Client: Which surface does this minibinder cover on its target, a fungal NADPH-dependent FMN reductase-like domain-containing protein?

Target: MSSPTPPSIGVILCSSRQPRVCPQIAAFVTETIETRTSPSPPDPHAAPPPPPPPPAHLHTIDLAAWNLPLFDEPNIPSQITAPSGYSRPHTRAWSQEVRKHAAFVFVLPQYNWGYPAVVKNAIDYLFHEWRGKPAMIVSYGGHGGGKAAGQLRQVLQGVRMHVAETMPALAFPSERFVLRASKGEELPLRGDEGIWRSERAVVREAFEELMALVSRR

Starting binder: MREEDFDEDEEMSDEEYREFERKLADEEFLEKVFSGDPEGMTPLEFRVYLRLKALIKHLMENDYI

Consultant: The binder's helices lie against the target helix bearing R176, V178 and L179. Its tail reaches the target loops around Q110 and G142. All structures and binding effects here are computed, not measured, and may be mistaken. Each mutant is compared with the parent, the best design so far.

Client: What do L30F and E61R together do to the complex?

Consultant: They are predicted to weaken it. F30 packs against target L179 as leucine does. R61 keeps the backbone hydrogen bond to target W113 and adds packing there, while binder N62 loses its own. Neither substitution can be singled out.

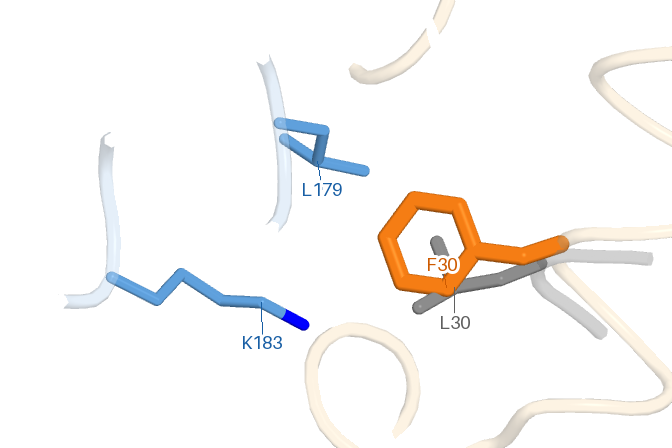
L30F beside target L179 and K183, with the old side chain gray, the new orange and the target blue. Here and below, any dashes link polar atoms that lie close in one sampled model; some don't hold up in repeat predictions, and the text doesn't count them.

Client: True or false: F34Y boosts predicted affinity.

Consultant: False; it stays about level. Either ring rests on target R176 and L179, and the hydroxyl finds no partner. Binder Y64 loses a hydrogen bond to target N112.

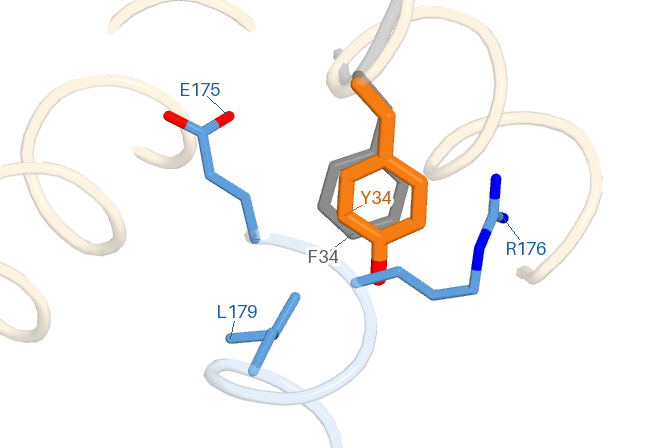
F34Y with target E175, R176 and L179.

Client: Does D63T strengthen the binder's hold?

Consultant: No, modelled binding gets weaker. Aspartate hydrogen-bonds to target Q110 and the G142 backbone, whereas threonine only grazes them. New bonds from neighbouring binder residues apparently cannot replace the carboxylate's.

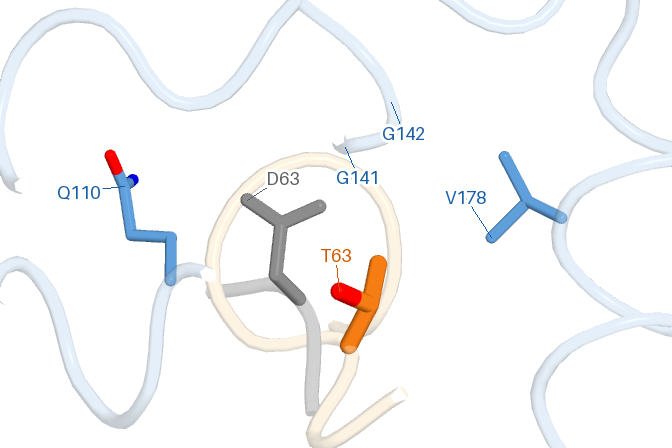
D63T with target Q110, G141, G142 and V178.

Client: Are M60I and I65F a favourable pair?

Consultant: Yes, predicted binding improves, and this mutant becomes the parent. F65 keeps isoleucine's contacts with target G141, F172, V178 and A181, reaches Y140 and S182, and adds backbone hydrogen bonds to V21 and Y140. I60 stays on target V178 but trades a backbone bond to H143 for packing. The ring plausibly fills a largely nonpolar pocket better, though the credit cannot be divided.

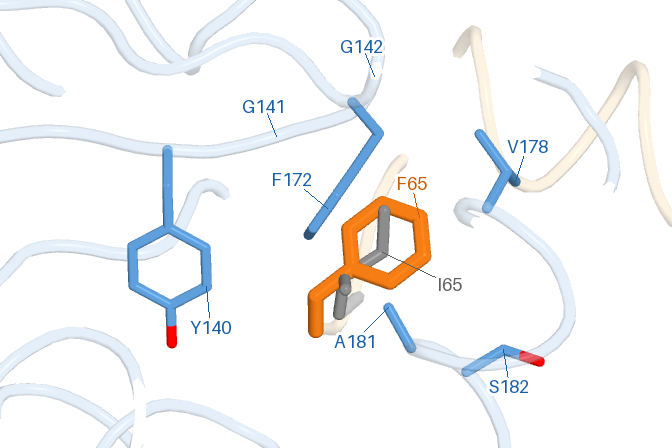
I65F among target Y140, F172, V178 and A181.

Client: Which way does binding move with L55W and D63M?

Consultant: Sharply downward in the prediction, with no reliable bound arrangement. L55 only brushes target L179 in the parent, while D63 makes hydrogen bonds that a methionine side chain cannot replace. That loss may explain it, as may tryptophan's bulk.

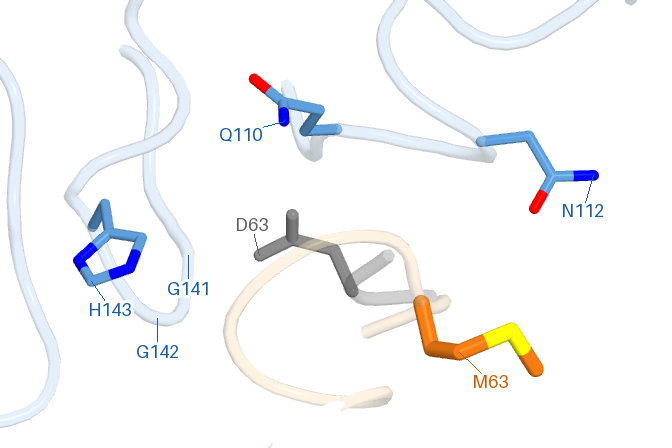
D63M with target Q110, N112 and G142.

Client: What is expected of F34Y with F65Y?

Consultant: Probably diminished binding. Both rings keep their packing partners, but Y65 loses the backbone bond to target Y140. A hydroxyl may sit poorly in that pocket.

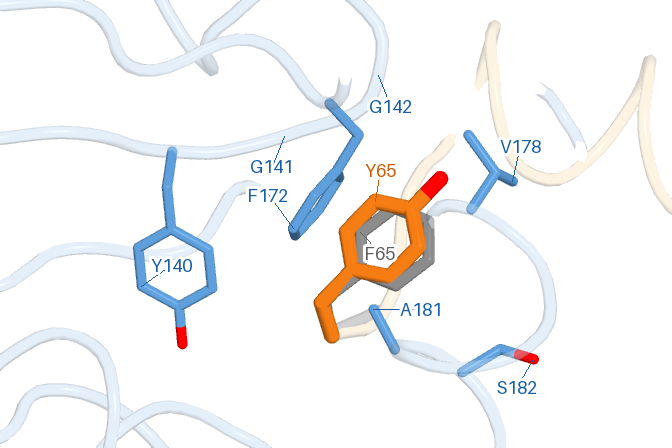
F65Y among target Y140, F172, V178 and A181.

Client: What does F34Y alone do to the current parent?

Consultant: It strengthens the modelled complex and is carried forward. The ring still lies on target E175, R176 and L179, and binder N62 gains a hydrogen bond to target N112. These contacts hardly explain why a previously neutral substitution now helps. The result does implicate F65Y in the preceding mutant.

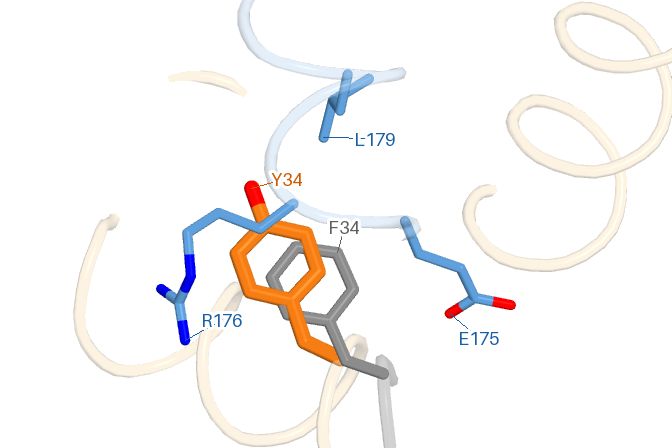
F34Y against target E175, R176 and L179.

Client: True or false: L30A with E31K raises predicted affinity.

Consultant: False; it falls steeply. Alanine no longer reaches target L179, and binder Y34 also comes off it. Lysine gives up the salt bridge to target R176 and may be repelled by it. Nonpolar cover and charge pairing disappear together.

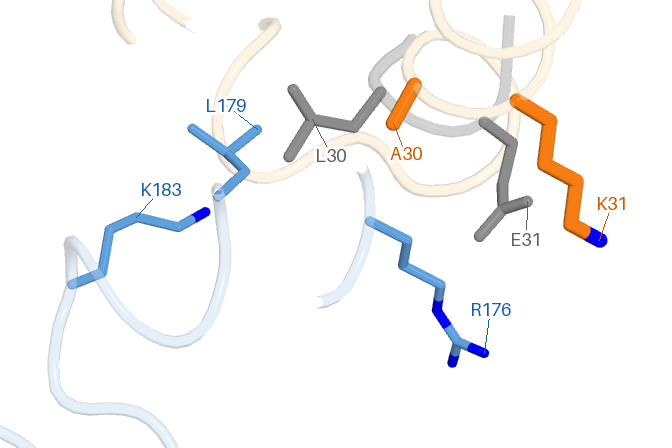
L30A and E31K with target R176, L179 and K183.

Client: Does F65R tighten the hold?

Consultant: No, predicted binding gets much weaker. Arginine still touches target F172, V178 and A181, but loses the packing on Y140, G141 and S182 and the backbone bonds. Binder D63 also loses its bond to target Q110. A charged chain seems a poor replacement for the flat, nonpolar ring.

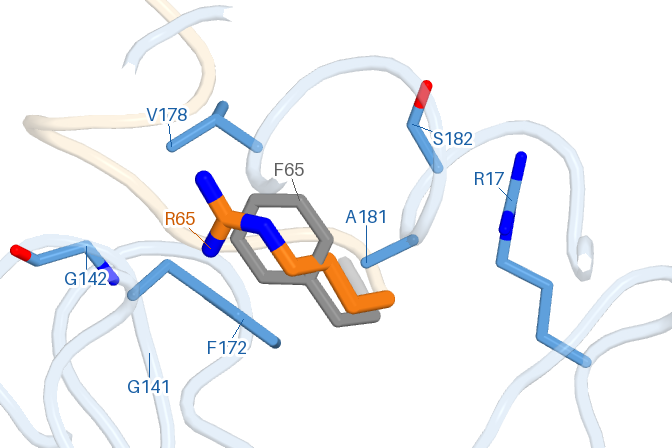
F65R with target G141, F172, V178 and A181.

Client: Is L59T with F65R favourable?

Consultant: No, it is predicted to be strongly unfavourable, and no dependable binding mode emerges. Threonine is shorter and more polar than the leucine resting on target V178 and S182, but F65R is already damaging alone, so L59T's share is unclear.

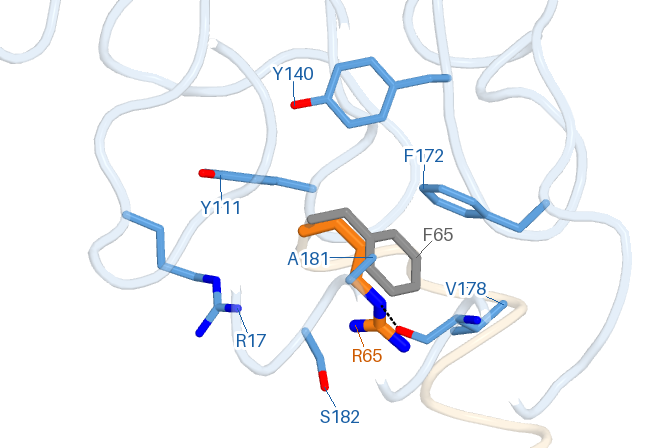
F65R with target Y140, F172, V178 and S182.

Client: Which direction does Y64W take binding?

Consultant: Neither, in the model. Tryptophan reproduces tyrosine's packing on target R17, Y111 and N112 and its hydrogen bonds, including the backbone pairing with Q110. Either polar aromatic seems to fit.

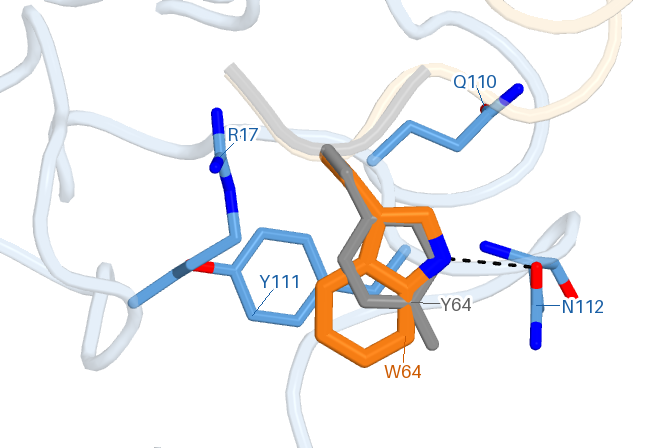
Y64W with target R17, Q110, Y111 and N112.

Client: What is the expected outcome of L30W with Y34W?

Consultant: Probably much poorer binding, with no trustworthy placement of the binder. Both parent residues contact target L179 from successive helical turns, so two tryptophans may crowd that patch.

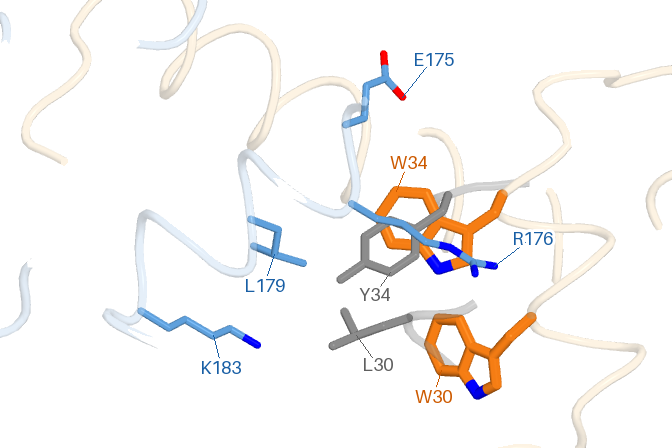
Y34W and L30W with target E175, R176 and L179.

Client: What does K53R do to the complex?

Consultant: Nothing notable to its predicted strength. Lysine's salt bridge to target E175 disappears and arginine finds no stable partner, suggesting that this pairing contributes little.

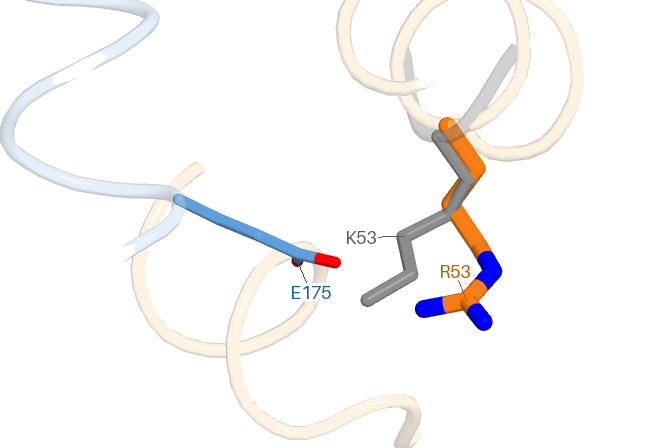
K53R with target E175.

Client: True or false: D63L with Y64G increases predicted affinity.

Consultant: False; it drops sharply. Leucine touches target Y111 but forfeits aspartate's hydrogen bonds. Glycine retains only the backbone pairing with target Q110, and binder F65 loses its packing on target Y140. The tail probably needs side chains to anchor it.

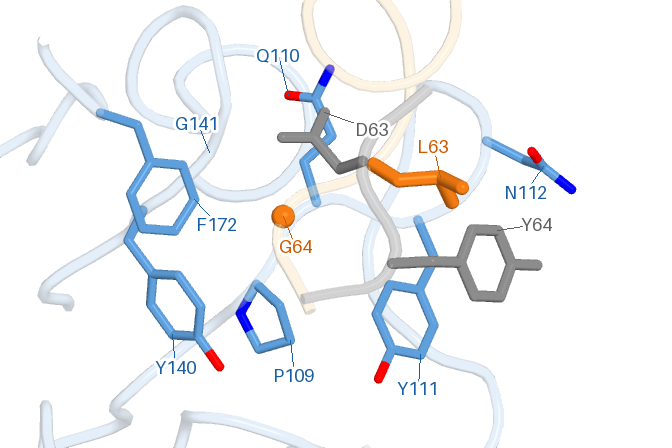
Y64G and D63L near target Q110, Y111 and N112, with the old binder laid onto the new pose.

Client: Do L24A and L59I strengthen the hold?

Consultant: No, computed binding weakens. A24 keeps the backbone bond to target K183, and I59 still meets target V178 and S182, so the contacts offer little explanation. Isoleucine's branching near the backbone may suit the helix less well.

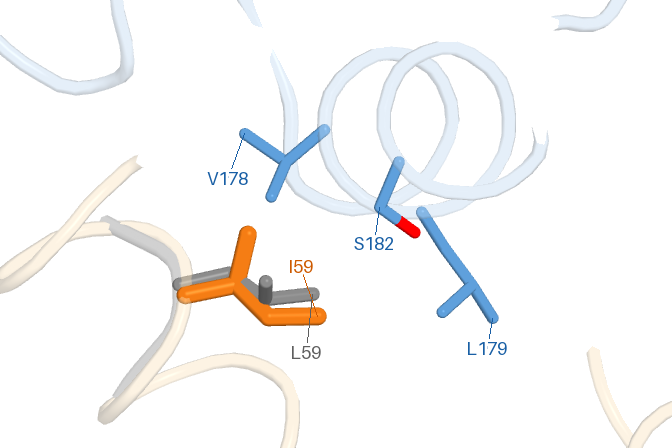
L59I with target V178, L179 and S182.

Client: Is L30H with E61L favourable?

Consultant: No, the prediction is unfavourable. Histidine keeps contact with target L179 but is a more polar partner for it. L61 retains the backbone bond to target W113 while losing glutamate's hydrogen bond to H143. Either could be responsible.

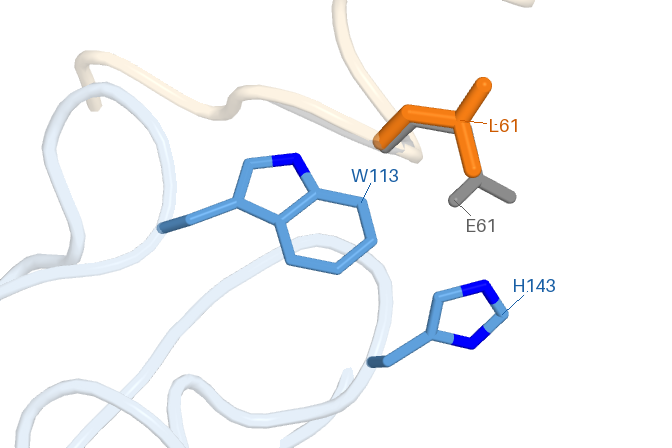
E61L with target W113 and H143.

Client: Which way does binding go with L24Y and N62F?

Consultant: Upward in the prediction, making this mutant the parent. Y24 adds packing on target K183 to the existing backbone bond. F62 keeps the backbone pairing with target N112 and swaps a side-chain bond to it for packing on W113, while binder E61 loses its backbone bond to W113. Rings suit both a lysine's nonpolar stem and a tryptophan's face, so either may contribute.

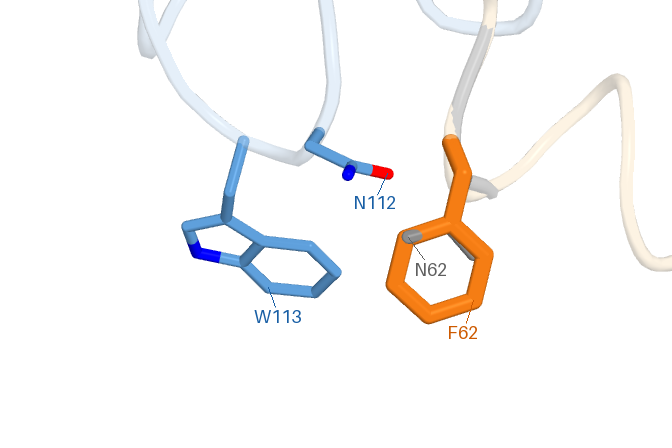
N62F with target N112 and W113.

Client: What is expected of E61P?

Consultant: Probably greatly diminished binding. Proline still packs on target W113 and gains a backbone bond to Q110, while binder K53 loses its salt bridge. Those contacts hardly account for the drop. Proline lacks an amide hydrogen and may distort the helix end that positions the tail.

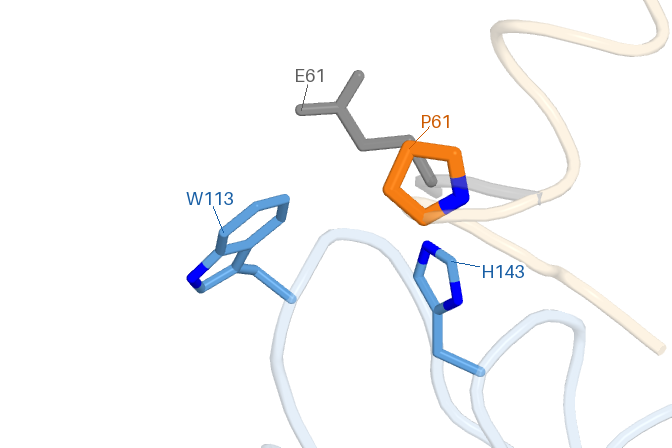
E61P with target W113 and H143.

Client: Which design is best overall?

Consultant: The one carrying L24Y, F34Y, M60I, N62F and I65F. It is predicted to bind far better than the start, with a confidently modelled interface.

Final binder: MREEDFDEDEEMSDEEYREFERKYADEEFLEKVYSGDPEGMTPLEFRVYLRLKALIKHLIEFDYF

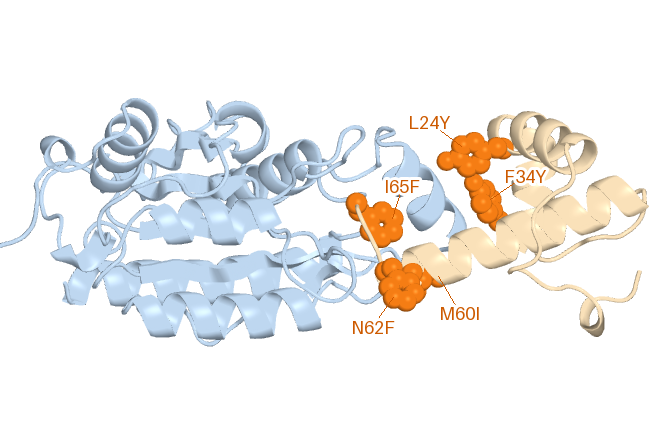
The whole final complex, with the target pale blue, the binder pale orange and side chains differing from the start as orange spheres.

Client: What does this target want from a binder?

Consultant: The predictions favour a tail with D63 hydrogen-bonding to target Q110 and G142, tyrosine or tryptophan at 64 against target R17 and Y111, and F65 in the pocket by target Y140, F172 and V178. Along the target helix, they favour binder L30 and Y34 over L179, E31 opposite R176, and L59 and I60 against V178. Binder Y24 and F62 add aromatic packing on target K183 and W113. Apart from 34, 63, 64 and 65, these choices rest on paired substitutions.

They disfavour losing the carboxylate at 63, arginine or a hydroxyl-bearing ring at 65, and proline at 61. They also argue against tryptophans at both 30 and 34, and against shrinking 30 while reversing the charge at 31.